The target is a bacterial HEPN domain-containing protein: MDIQKVKNYWLEEAEDDLRVMYHLFESRDYSYALFFGHLTAEKILKALYVVRNKEHAPYSHNLERVAVLSGIELTDDMSSQLEKISRYNIESRYPDDMREFRKLCTEEFTQNEISQIEEIFKWVRSMLI

The starting binder is a nanobody, numbered sequentially along its chain: QVQLVESGGGLVQPGGSLRLSCAASGFTFSSSLMSWVRQAPGEGFEWVSSIRSTGYTRDGDSAKGRFTTSRDDAKNTLYLQMSNLQPEDTGVYYCATGRFAKDLGAIDSWGQGTQVTVSS

The site is mostly helical, taking in target residues L18, R19, Y22, H23, F25, E26, Y30, E107, Q111, E118, E119, F121, K122 and R125, plus R28 in a loop. Every structure and outcome here is computed, and none comes from an assay. Each variant carries one change to the binder and is compared with the reference, the best design so far.

Binder T54, in CDR2, packs against target L18, E118 and F121, hydrogen-bonds to Y22, and bonds through its backbone to R125. Does T54Q damage the interface? Yes, predicted binding suffers greatly. No reliable pose emerges, perhaps because glutamine is too long for this enclosed spot.

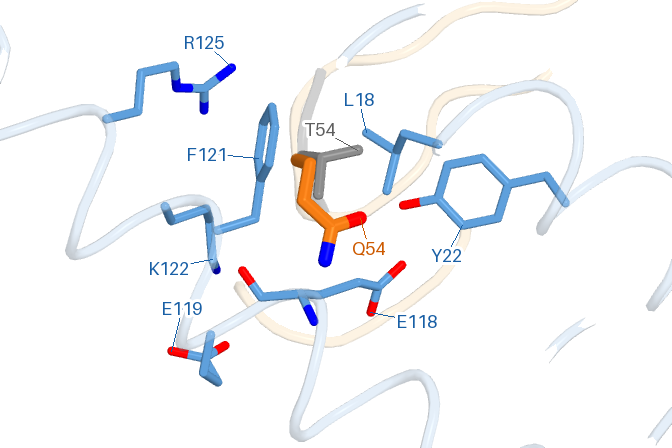
T54Q overlaid on the reference pose near target L18, Y22 and F121, with the old side chain gray, the new one orange and target residues blue. The close-ups each come from a single predicted structure, whose polar contacts are dashed; a bond that most other predictions lack is treated as absent in the text.

Binder R52, also in CDR2, lies against target Y22 and forms a salt bridge with E26. Does R52I improve recognition of the target? No, predicted recognition worsens sharply. The placement becomes uncertain, plausibly because isoleucine offers E26 no polar partner.

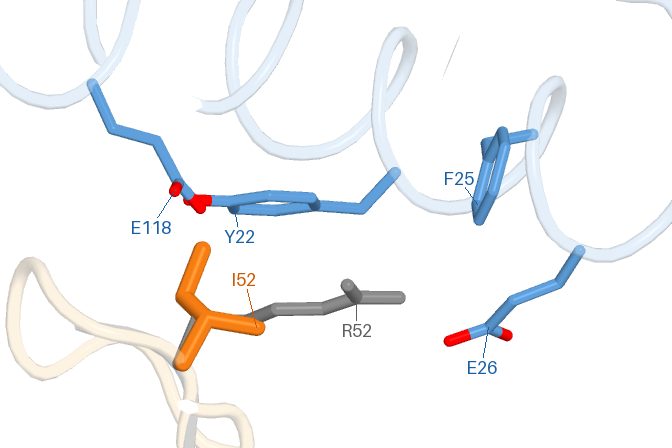
R52I overlaid on the reference pose, with target Y22 and E26.

Binder Y56, in CDR2, rests on target R19 and Y22. Which way does affinity move with Y56Q? Far downward, by prediction. No dependable complex results, and glutamine probably cannot replace the broad face of the ring.

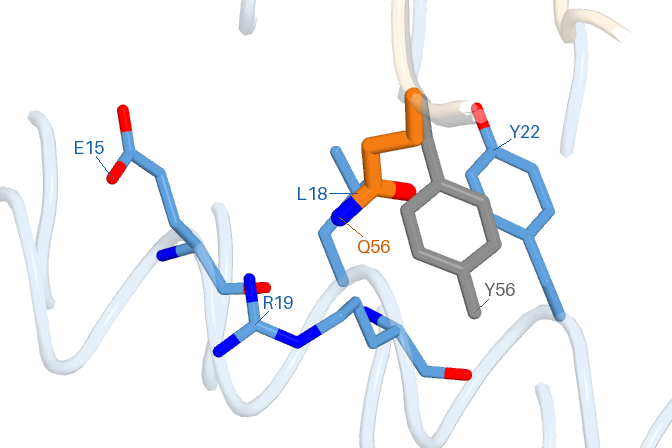
Y56Q overlaid on the reference pose, with target R19 and Y22.

Binder D103, in CDR3, only grazes target R28. Does D103E favour or disfavour binding? It is predicted to do neither. The longer acid forms a salt bridge with R28, but that brings no clear gain, and the change is not kept.

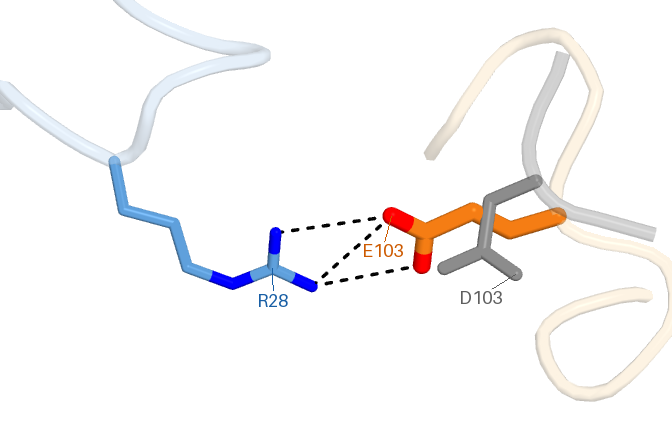
D103E beside target R28.

Binder S53, in CDR2, hydrogen-bonds to target E118. Does S53Y give better affinity than the reference has? No, expected affinity is much poorer. The binder has no convincing pose, suggesting that a ring is too bulky here.

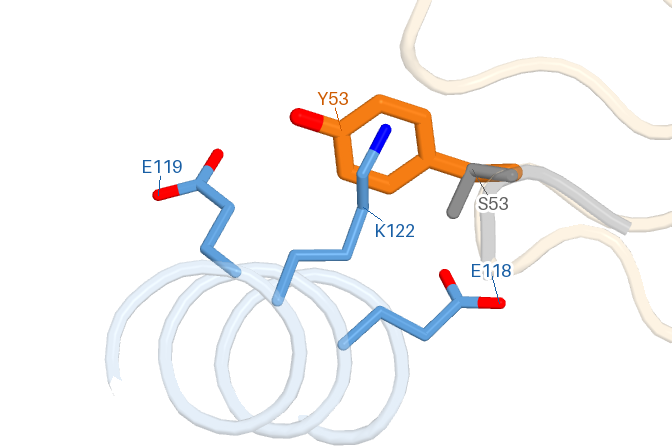
S53Y with target E118, E119 and K122.

Does S53R, at that same serine bonded to target E118, harm the interface? Yes, modelled binding suffers badly. The docking is unreliable. Arginine could complement the glutamate's charge, so its length or the nearby target K122 may be the obstacle.

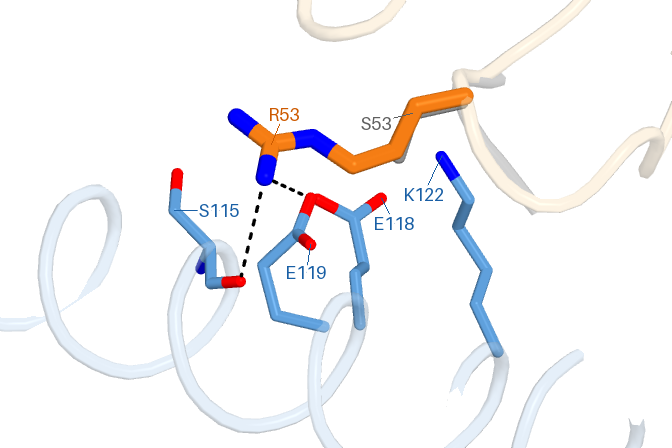
S53R with target S115, E118 and K122.

Does T54R, replacing the threonine nestled against target L18, E118 and F121, improve recognition? No, computed recognition is far worse. No trustworthy pose is found, and a long, charged side chain probably fits poorly among these partly hydrophobic neighbours.

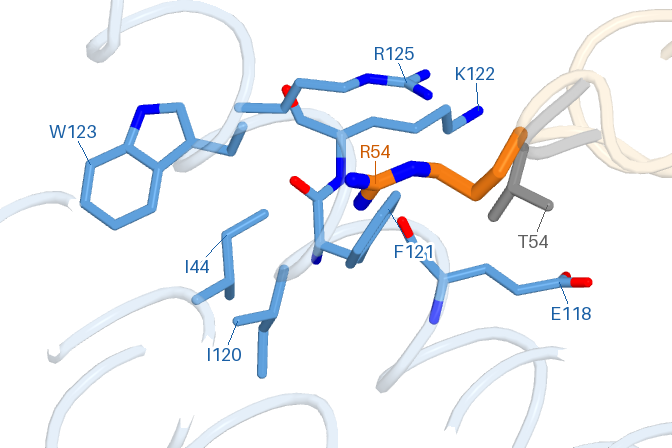
T54R overlaid on the reference pose, with target E118, F121 and R125.

That threonine also hydrogen-bonds to target Y22. Where does affinity go with T54L? The prediction falls steeply, and the binding mode is left unresolved. Leucine is hydrophobic like L18 and F121, but its extra bulk and missing hydroxyl likely outweigh that.

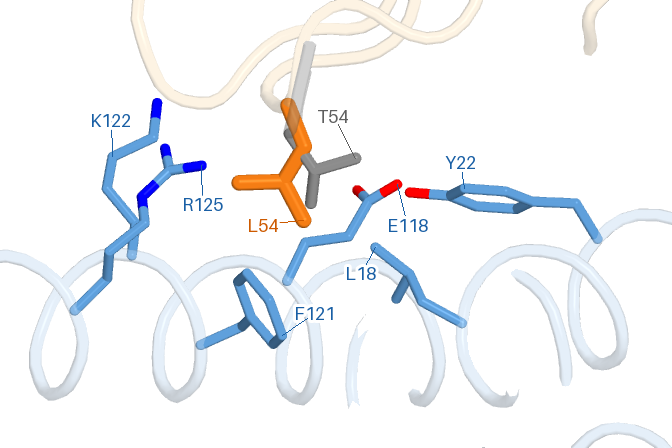
T54L with target L18, Y22 and F121.

Does S53D, replacing the hydroxyl that bonds to target E118, help or hinder binding? It is predicted to hinder it severely. No credible pose remains. Aspartate is fairly small, but it would put a negative charge beside target E118 and E119.

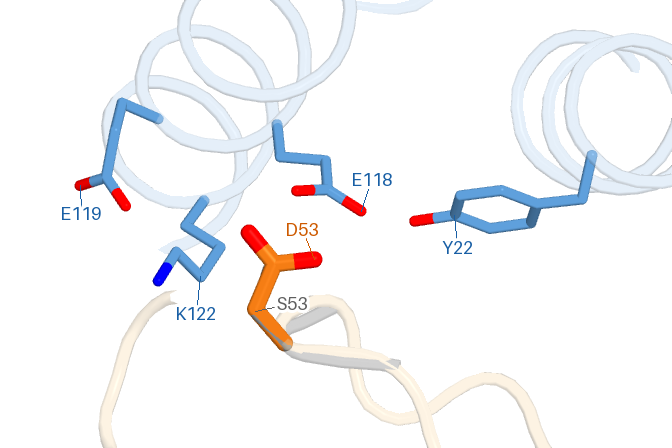
S53D overlaid on the reference pose, with target E118, E119 and K122.

Does Y56T, replacing the ring that covers target R19 and Y22, give better affinity than the reference has? No, predicted affinity is far poorer. The complex is poorly defined. Threonine has a hydroxyl too, so the ring's reach and surface seem to be what matter.

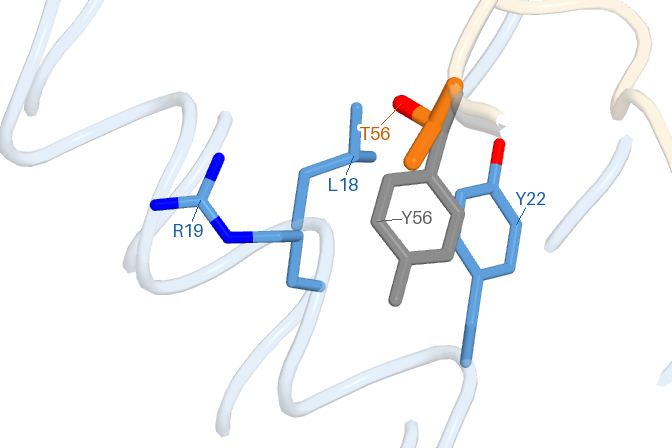
Y56T overlaid on the reference pose, with target L18, R19 and Y22.

Is T54K, at the threonine touching target L18, Y22, E118 and F121, damaging to the interface? Yes, computed binding suffers heavily. The binder cannot be placed with confidence, which again suggests there is little room for a longer side chain.

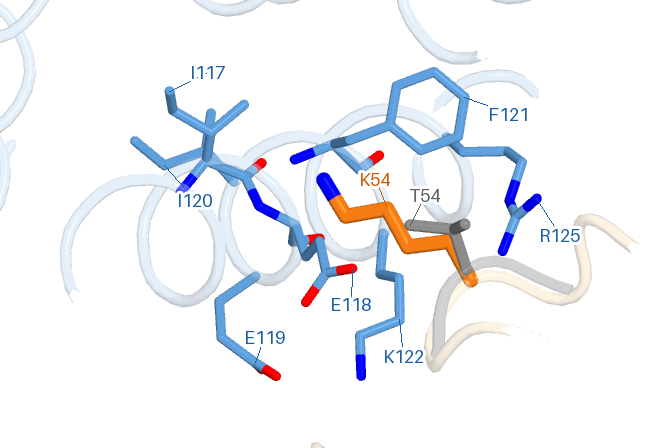
T54K overlaid on the reference pose, with target E118, F121 and K122.

Binder F100, in CDR3, packs against target F25, E26 and E107. Does F100R improve recognition? Yes, predicted recognition improves, and this variant becomes the reference. Arginine packs against F25, E26 and R28 and hydrogen-bonds to the backbones of F25 and E26. Those bonds, which phenylalanine cannot make, may outweigh the closeness of R28's positive charge.

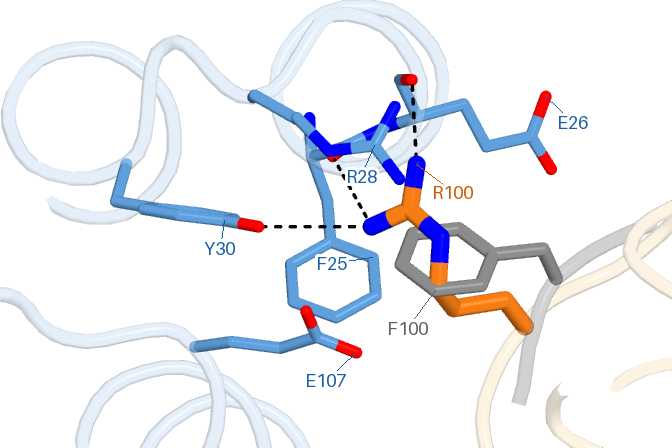
F100R with target F25, E26, R28 and E107.

Binder T54 still packs against the target and hydrogen-bonds to its Y22. In which direction does T54V move affinity? Downward, by prediction. Valine has threonine's shape, and it keeps the packing and the backbone bond to target R125. Elsewhere, binder S53, R99 and R100 gain contacts with target K122, Q111 and E107 respectively, while R100 stops packing on R28. The lost hydrogen bond to Y22 is the likeliest cost.

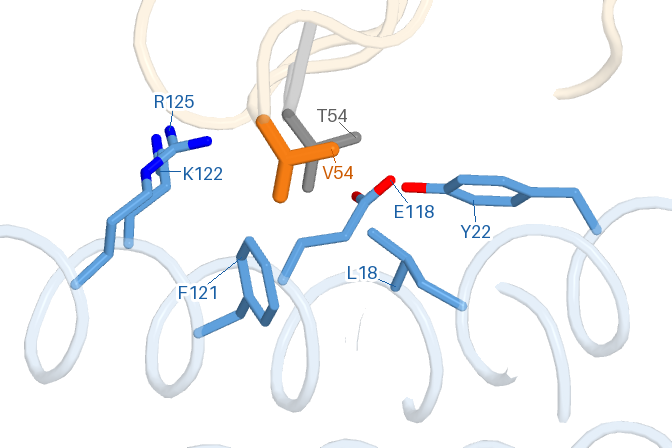
T54V with target L18, Y22, F121 and R125.

Binder R100 lies along target F25, E26 and R28, bonding to the backbone of the first two. Does R100T favour or disfavour binding? It disfavours modelled binding. Threonine holds no lasting contact, probably being too short, and binder R52 also loses its salt bridge with target E26.

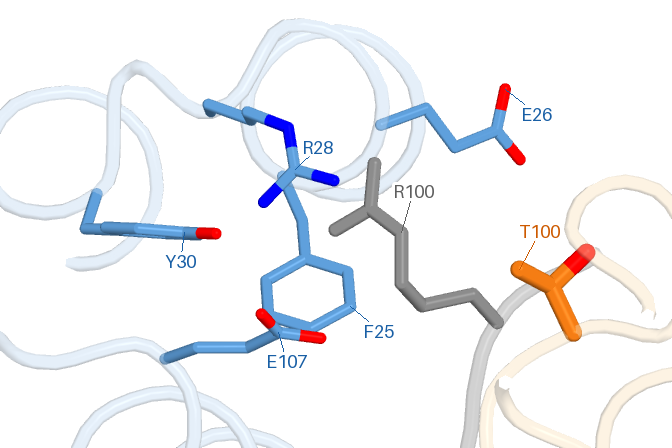
R100T with target F25, E26 and R28.

Binder R99, in CDR3, pairs with target E107 in the starting design, but in the reference it only brushes F25, E108 and Q111. Does R99K give better affinity? No, expected affinity is about equal, and the change is not adopted. Lysine is just as loosely engaged. Binder R100 gains a salt bridge with target E107 but loses its bond to the E26 backbone, which may even out.

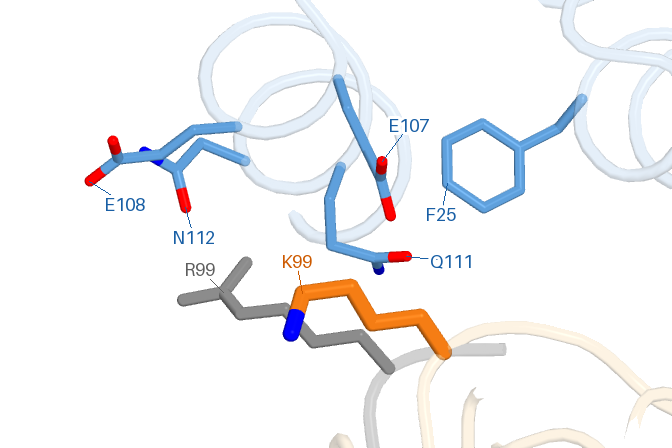
R99K with target F25, E107 and Q111.

Binder S31, in CDR1, makes only glancing contact with target E119 and K122. Does S31K damage the interface? No, it is predicted to benefit binding, and it is carried forward alongside F100R. Lysine reaches far enough to pack against E119, and binder R100 gains a salt bridge with target E107. The opposite charges of lysine and E119 may help, although no salt bridge appears between them.

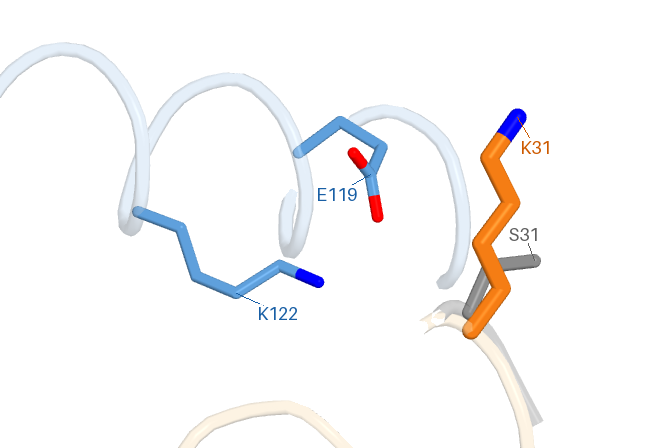
S31K with target E119 and K122.

In this new reference, binder S53 still hydrogen-bonds to target E118. Does S53R improve recognition here? No, predicted recognition worsens greatly. Arginine bonds to target S115 and packs on E118, but sits near the positive K122. Binder S30 loses its backbone bond to K122, and binder K31 loses its packing on E119, so the large side chain seems to dislodge CDR1.

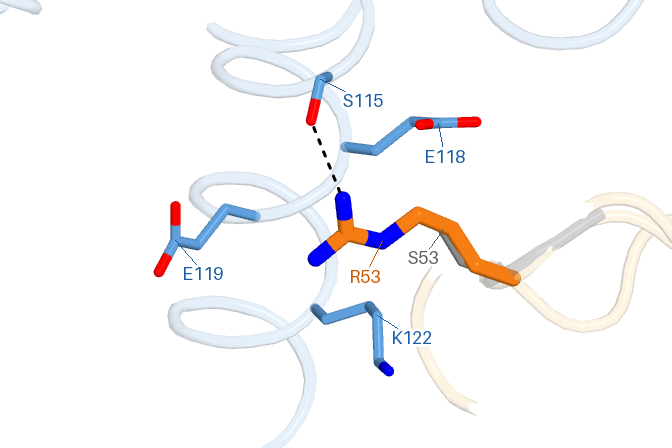
S53R with target S115, E118, E119 and K122.

Binder R52 retains its packing on target Y22 and its salt bridge with E26. Which way does affinity move with R52Y? Upward, by prediction, and the change is kept. Tyrosine packs on Y22 and hydrogen-bonds to E26. Binder R99 regains its salt bridge with target E107, while binder R100 loses its bonds to the target backbone. Taken with the isoleucine result, this suggests that the position needs packing plus a polar tip, with charge optional.

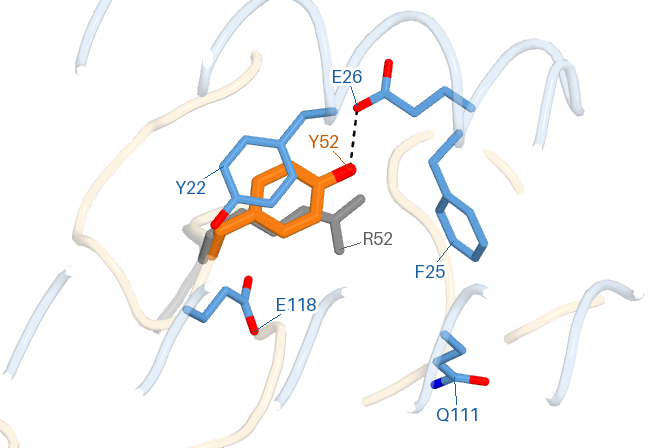
R52Y with target Y22, F25 and E26.

The best design overall combines S31K, R52Y and F100R. It is predicted to bind far better than the start, with a confidently modelled interface: QVQLVESGGGLVQPGGSLRLSCAASGFTFSKSLMSWVRQAPGEGFEWVSSIYSTGYTRDGDSAKGRFTTSRDDAKNTLYLQMSNLQPEDTGVYYCATGRRAKDLGAIDSWGQGTQVTVSS

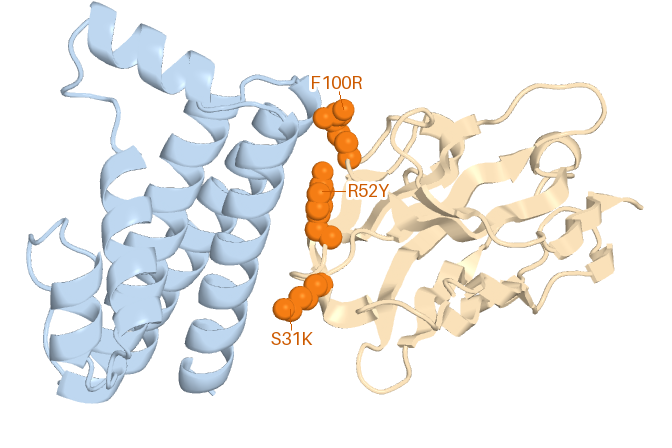
The whole final complex, with the target pale blue, the binder pale orange and side chains that differ from the start as orange spheres.

The predictions favour a closely fitted CDR2 at the heart of the interface. Binder position 53 prefers a small serine bonded to target E118. Position 54 prefers threonine, compact enough to sit against target L18 and F121 and able to bond to Y22. Position 56 prefers a tyrosine ring over target R19 and Y22, which in the final model also bonds to H23. At position 52, tyrosine does best, packing on target Y22 and bonding to E26, which also pairs with binder R58.

On either side, the predictions favour long, positive side chains near the target's acids. Binder K31 reaches target E119, while binder R100 packs on F25 and E26, bonds to Y30 and pairs with E107. Conservative swaps at binder positions 99 and 103 make little difference. The changes to avoid are bulk or charge at 53, a longer side chain or a lost hydroxyl at 54, loss of the ring at 56, a purely hydrophobic residue at 52 and a short one at 100.